Student: The binder is to cover a patch of helices and loops on a DUF7662 domain-containing protein from Deinococcus.

The target sequence is: MSKSSADYSPIGQFLSQQQEATCKLSFEQIERLLGFKLPFAARTLRPFWSMPKYQHIQGWTRQGWETERVDFVLETVTFKRSEGKKKR

The starting minibinder, 76 residues long, is: SNRELKKEIISILEELIPKLKNSKFAELRSFVPDFEGLAAILKSLVAKGEDMDRSNLEFLKGFFKPMIDIVDEANS

Backbone model:
């Protein structure tokens, strides 16, 4: 259970249900999965989504997914299943 | 204060930016425009005396503070 940190695990839960190797989600779709608005950093900084040492990124990396691309103009994130990895 | 939080984040970004620019990893170098853009936004807000939502500033501080160590480790 998250203490004072926002919980991003719903993203990984959703992605684990996908059969495709990639999944593009809009920020709006992500906010619906999360139940809260994305912070300013999420809408402006690529490392928010891609630096694997951050705790919130574990919300999808634990499910074997990683961020492929963020498009701040279209407001989308493309996730991909990690290479060499096991989908389960 | 809001002003002090913005200045603190600017200071952290100014430490990070050269570490990213000097990295041999293209991915880290690719973050430089984002960080420079954010620093410019924060500097403009400070100059105008304008506030940014405090919860966003606190998040940014917590986001960037540990990144110094993360980047140093990646570059080692």
């Amino acid at each position: 259970m998250s203490k004072s940190s926002a919980d991003y695990s719903p993203i990984g839960q959703f992605l684990s249900q996908q059969q495709e190797a990639t999944c593009k989600l809009s920020f709006e779709q992500i906010e619906r999965l999360l139940g809260f608005k994305l912070p300013f950093a999420a809408r402006t900084l690529r490392p928010f989504w891609s630096m694997p040492k951050y705790q919130h990124i574990q919300g999808w990396t634990r499910q074997g997914w990683e961020t492929e691309r963020v498009d701040f103009v279209l407001e989308t994130v493309t996730f991909k299943r990690s290479e060499g990895k096991k989908k389960r | 204060s809001n002003r002090e939080l913005k200045k603190e984040i600017i200071s952290i970004l100014e430490e990070l930016i050269p570490k990213l620019k000097n990295s041999k990893f293209a991915e880290l170098r690719s973050f430089v425009p984002d960080f420079e853009g954010l620093a410019a936004i924060l500097k403009s807000l400070v100059a105008k005396g304008e506030d940014m939502d405090r919860s966003n500033l606190e998040f940014l501080k917590g986001f960037f503070k540990p990144m110094i160590d993360i980047v140093d480790e990646a570059n080692s």

Tutor: That is our first template, the design to beat, and it has no reliable placement on the target. All structures and binding changes here are computed, not measured.

Student: Is D34W, in the binder's helix 2, likely to harm binding?

Tutor: No, it is likely neutral. With either acid or aromatic ring, the binder's placement stays uncertain, and the template stands.

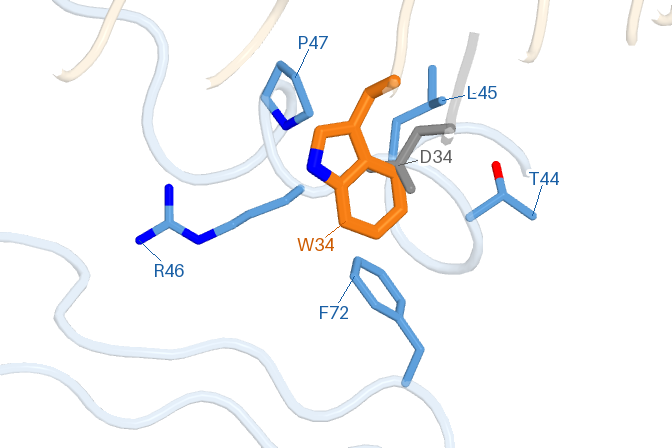
D34W near target T44, L45, R46 and P47, with the old side chain gray, the new orange and target residues blue. Only one of the repeated predictions is pictured each time, with dashes for its possible hydrogen bonds; the discussion ignores those that don't recur across predictions.

Student: Does E73N, in helix 3, improve recognition of the target?

Tutor: No, predicted recognition is unaffected. Removing this charge leaves the pose unresolved, so there are no contacts to interpret.

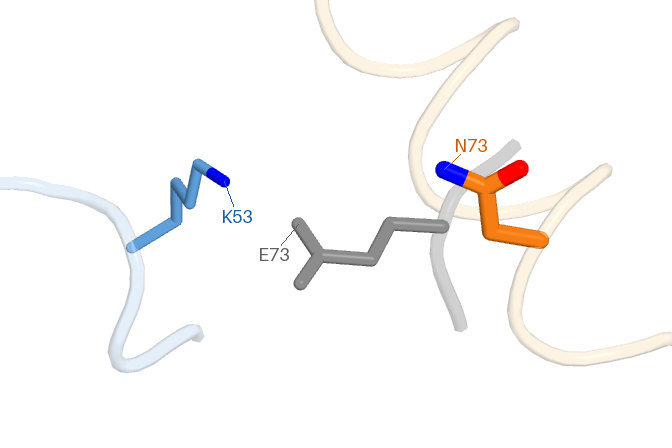
E73N near target K53.

Student: What do I41F in helix 2 and G62Q in helix 3 do to engagement?

Tutor: They probably strengthen it. A credible pose emerges, though neither new residue holds a steady target contact. Replacing glycine may stabilize the helix, but the credit cannot be divided. Both enter the template.

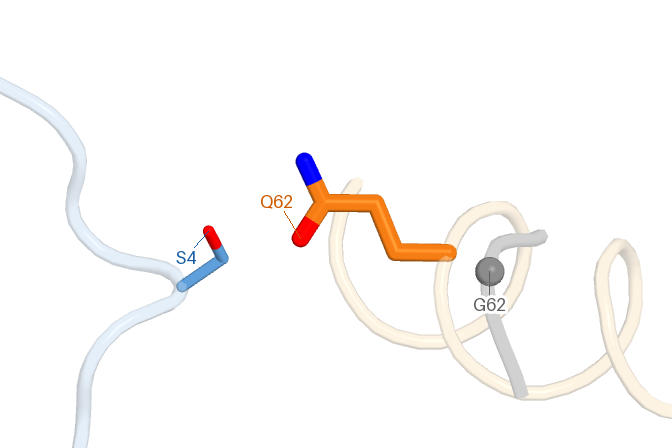
G62Q near target S4.

Student: Is L28F with F31N, both in helix 2, a gain or a loss?

Tutor: Seemingly a loss, by prediction. Binder L28 grazes target M51, and F31 rests against target P47; the mutant has no dependable pose. Trading a ring for a polar amide may be costly, though L28F could contribute.

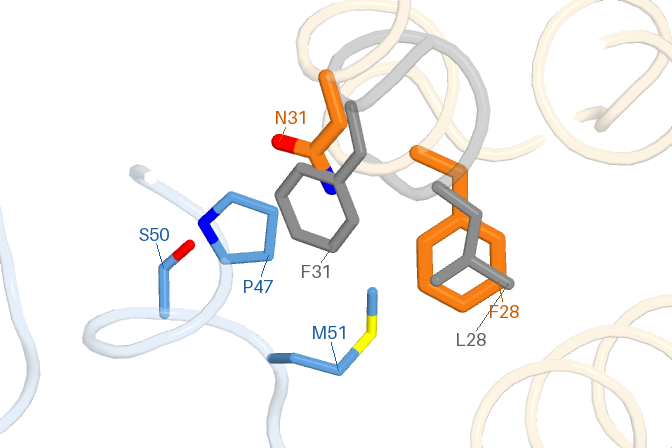
L28F and F31N near target P47, S50 and M51.

Student: Is F31L alone likely to be harmful?

Tutor: Yes, likely harmful. The pose again becomes uncertain. Leucine is still hydrophobic, which suggests that target P47 prefers a broad aromatic face, a common partner for proline. F31 stays.

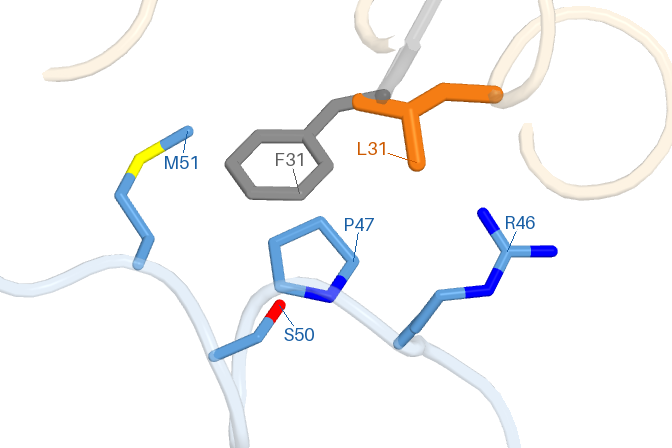
F31L near target R46, P47, S50 and M51.

Student: Does N56D, in helix 3, improve recognition?

Tutor: Yes, predicted recognition improves greatly. Asparagine lies against target F40; aspartate keeps that contact and adds a hydrogen bond to the F40 backbone, plausibly because a carboxylate is a good acceptor for a backbone NH. Binder F41 now meets F40 too. D56 joins the template.

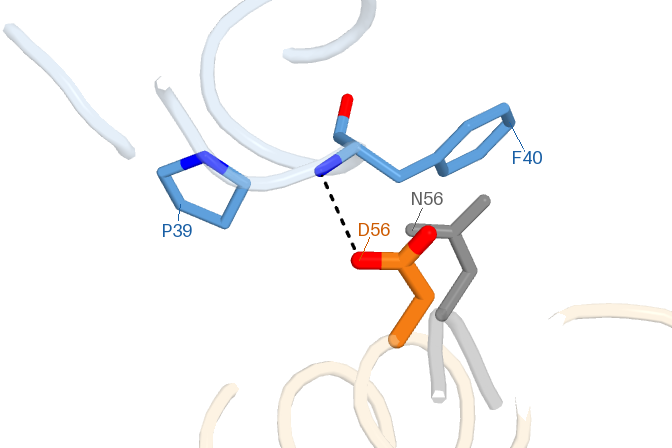
N56D near target P39 and F40.

Student: What follows for engagement from F31K with M67L, the latter in helix 3?

Tutor: Probably much weaker engagement. In the template, F31 covers target R46, P47 and M51, while M67 touches target P47, M51 and Y54. The mutant loses its reliable placement. Lysine brings a positive charge near R46, and branched leucine may fit less well than methionine, but their effects are inseparable.

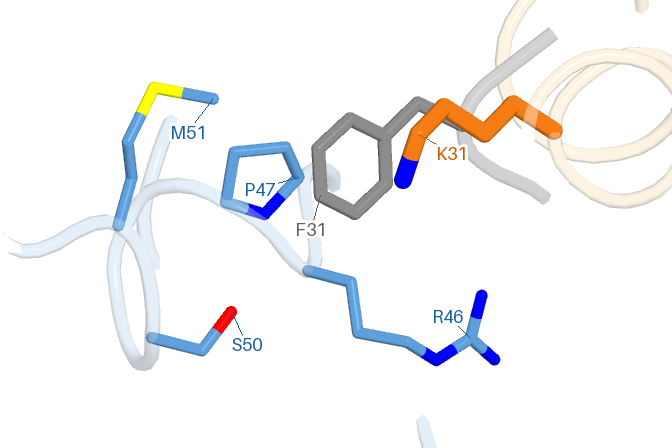
F31K near target R46, P47, S50 and M51.

Student: Is F64Y, in helix 3, a gain or a loss?

Tutor: The prediction points to a loss. Phenylalanine sits against target L45, which tyrosine only brushes, perhaps because its hydroxyl is awkward there. Binder S30 gains a backbone hydrogen bond to target R46 and P66 meets target Y54, but D34 loses target L45 and M67 loses target P47. The template stands.

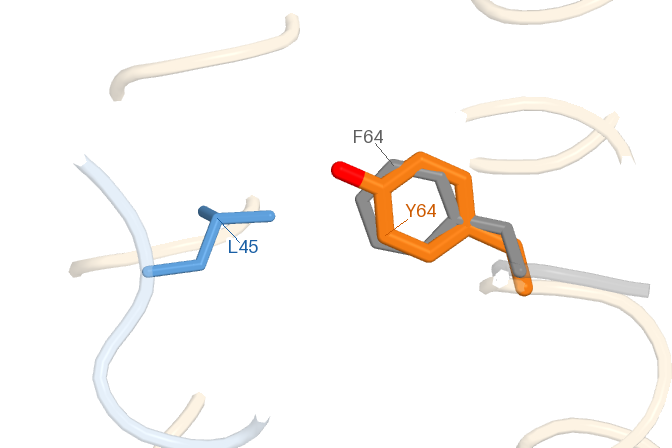
F64Y near target L45.

Student: Is F41T with F59Y, the latter in helix 3, likely to be harmful?

Tutor: No, likely neutral. Threonine gives up the contact with target F40. Tyrosine keeps target P39 and A41 but loses F48, and the D56 hydrogen bond disappears. The contacts don't explain why this costs so little. Neither substitution is kept.

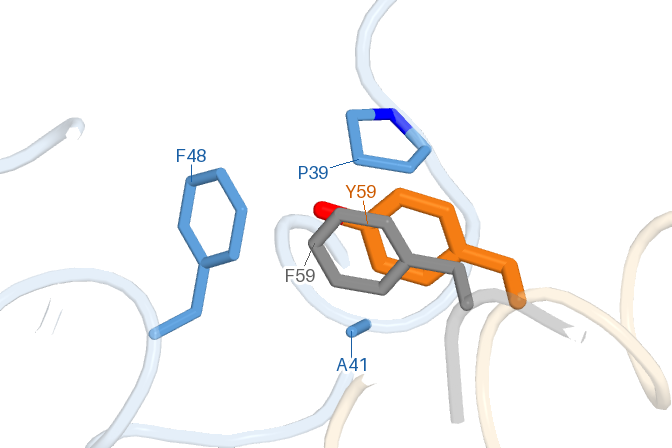
F59Y near target P39, A41 and F48.

Student: Does E27M, in helix 2, improve recognition?

Tutor: No, it is predicted to be unaffected. Glutamate and methionine both just skim target S50, so the more hydrophobic chain apparently finds nothing new to cover.

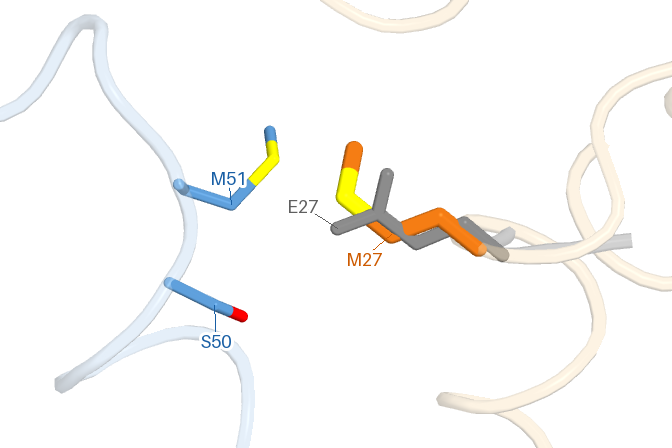
E27M near target S50 and M51.

Student: What do L60V and M67K, both in helix 3, do to engagement?

Tutor: They probably weaken it sharply. Binder L60 contacts target F40 and A41, and M67 nestles among target P47, M51 and Y54; the mutant has no trustworthy pose. Valine shortens one hydrophobic contact and lysine puts charge into another, so either could be responsible.

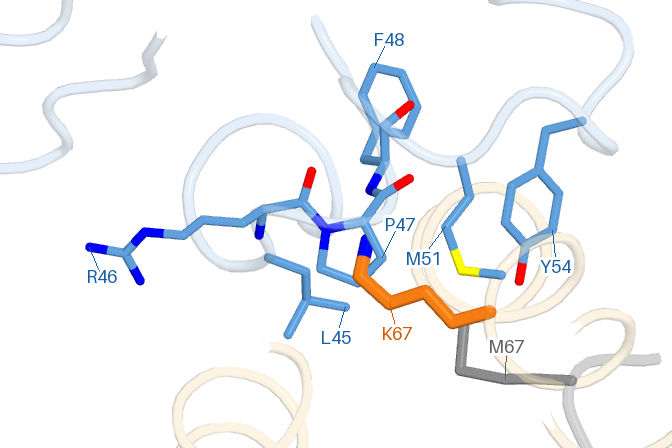
M67K, laid onto the earlier design's pose, near target L45, R46, P47, F48, M51 and Y54.

Student: Is M52L, in a loop, with S55L, in helix 3, a gain or a loss?

Tutor: A predicted loss. Leucine 52 touches target F40 as methionine does, and position 55 has no steady contact either way. Binder M67 slips off target P47, hinting at a shifted fit, though the cause is unclear. The template stands.

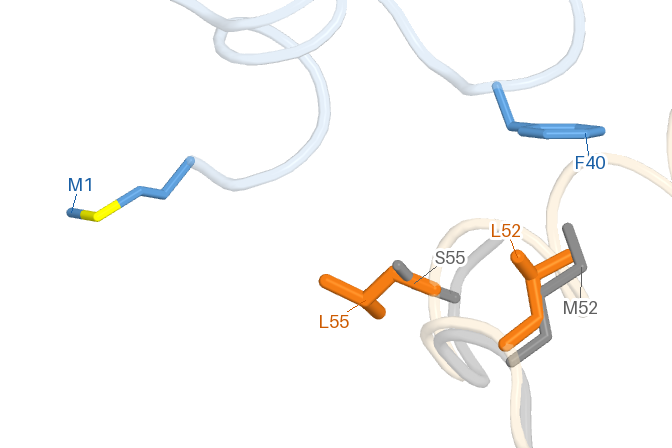
M52L and S55L near target M1 and F40.

Student: Is P66K, in helix 3, likely to be harmful?

Tutor: No, likely very beneficial. Proline scarcely reaches target Y54, whereas lysine lies against it. Its long aliphatic stem suits an aromatic ring, and removing proline may also regularize the helix. Binder S30 gains hydrogen bonds to target R46, and I70 moves from target M51 to Y54, although D34 loses target L45 and its hydrogen bond to the R46 backbone. K66 enters the template.

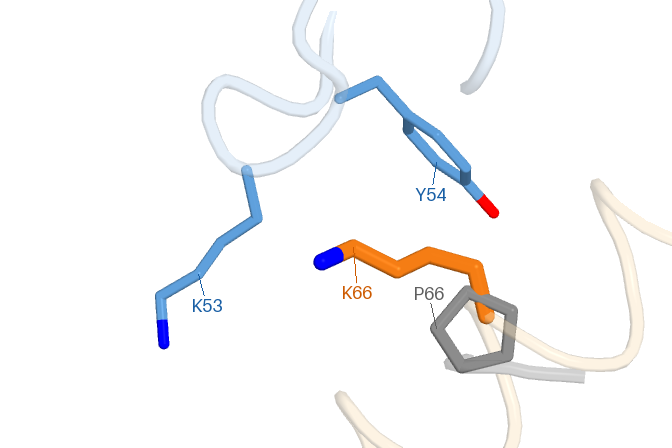
P66K near target K53 and Y54.

Student: Does R29K, in helix 2, improve recognition?

Tutor: No, the prediction is essentially unchanged. Both residues are positive, and neither holds a steady target contact.

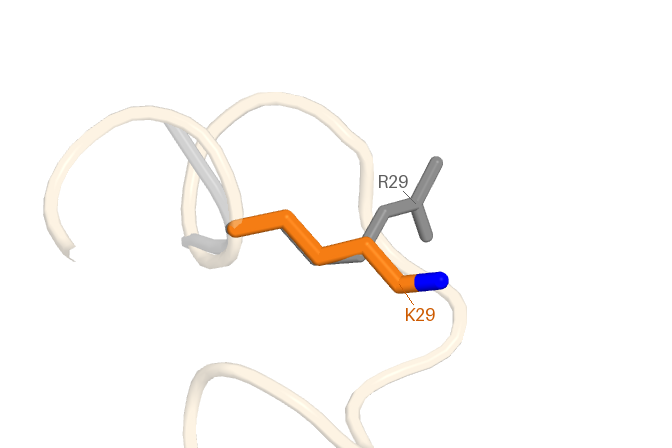
R29K, with no target residue close enough to draw.

Student: What does S55G do to engagement?

Tutor: Probably nothing. Serine's faint touch on target M1 disappears, apparently at little cost. The template stays.

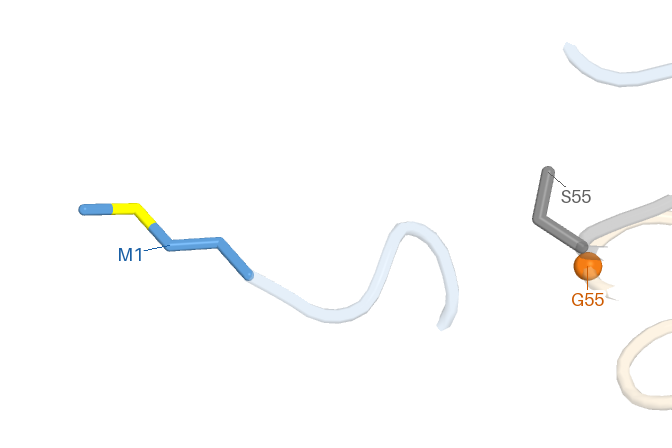
S55G near target M1.

Student: Is E27Y with F64V a gain or a loss?

Tutor: A gain, as modelled. Glutamate only grazes target S50 and M51, while tyrosine settles against M51, a good partner for a ring. Valine gives up target L45. Binder D34 regains its hydrogen bond to the target R46 backbone and contacts R46 and P47; S30 loses a hydrogen bond to R46, F35 loses target L45, and L38 loses target F40. Neither substitution is isolated, and both are kept.

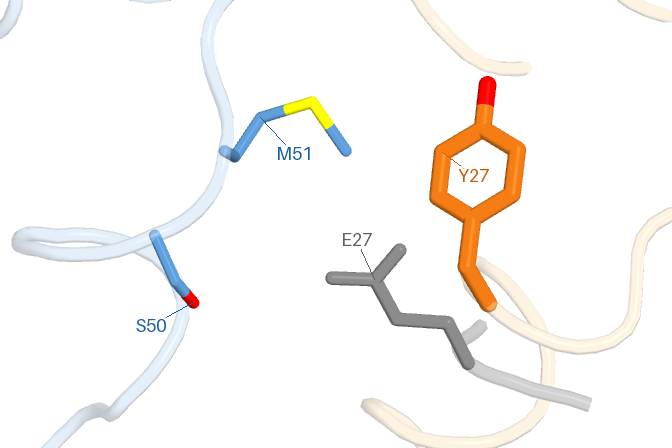
E27Y near target S50 and M51.

Student: Is F31I with D56Y likely to be harmful?

Tutor: Yes, likely very harmful. Isoleucine keeps target P47 but loses R46 and M51. Tyrosine still touches target F40 but lacks aspartate's backbone hydrogen bond. Binder L28 replaces Y27 against target M51, and F59 loses target K3. Both substitutions could contribute, and neither is kept.

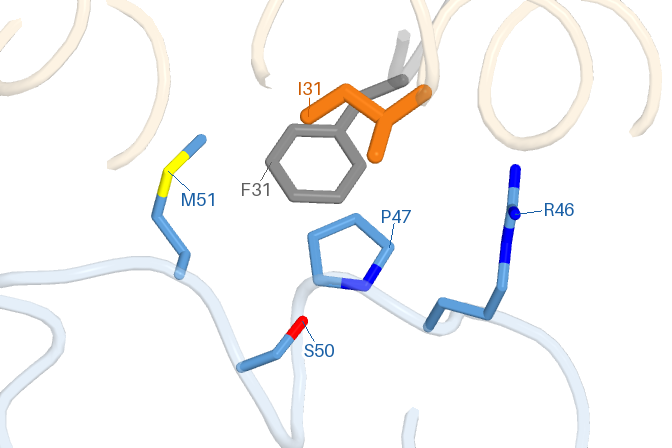
F31I near target R46, P47, S50 and M51.

Student: Which design is best overall?

Tutor: The template carrying E27Y, I41F, N56D, G62Q, F64V and P66K, which has a confident modelled interface and is predicted to bind far better than the start.

Its sequence is: SNRELKKEIISILEELIPKLKNSKFAYLRSFVPDFEGLAAFLKSLVAKGEDMDRSDLEFLKQFVKKMIDIVDEANS

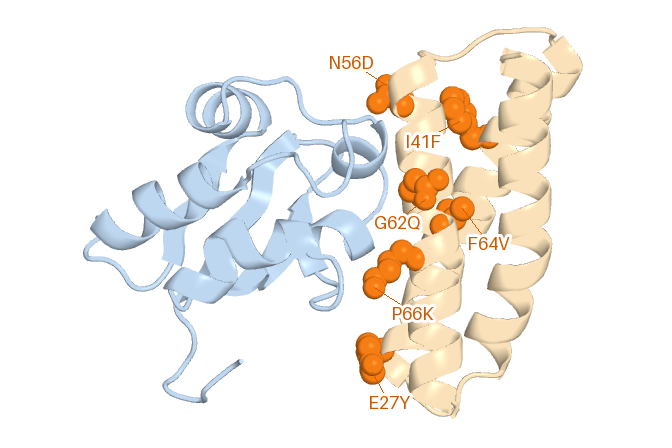
The final complex, with the target pale blue, the binder pale orange and side chains that differ from the start as orange spheres.

Student: What does this target want from a binder?

Tutor: The predictions favor hydrophobic cover for target P47, M51 and Y54. Binder F31 spans R46, P47 and M51, supported by Y27, F35, M67 and I70, while F63 reaches target L45, P47, F48 and Y54. Position 66 does better with lysine's long chain against Y54 than with proline.

Around target F40 and A41, they favor nonpolar side chains at binder 41, 52, 59 and 60, though 41 and 59 tolerate some change, plus aspartate at 56 to bond with the backbone. Target R46 takes polar partners: binder D34 forms a salt bridge and a hydrogen bond, and S30 adds a backbone hydrogen bond.

They disfavor replacing F31, since every mutant that does so fares worse, and placing tyrosine at 64, where valine is tolerated. Changing M52, S55, L60 or M67 warrants caution too, though those losses come only from paired substitutions, and S55G alone is predicted to be neutral.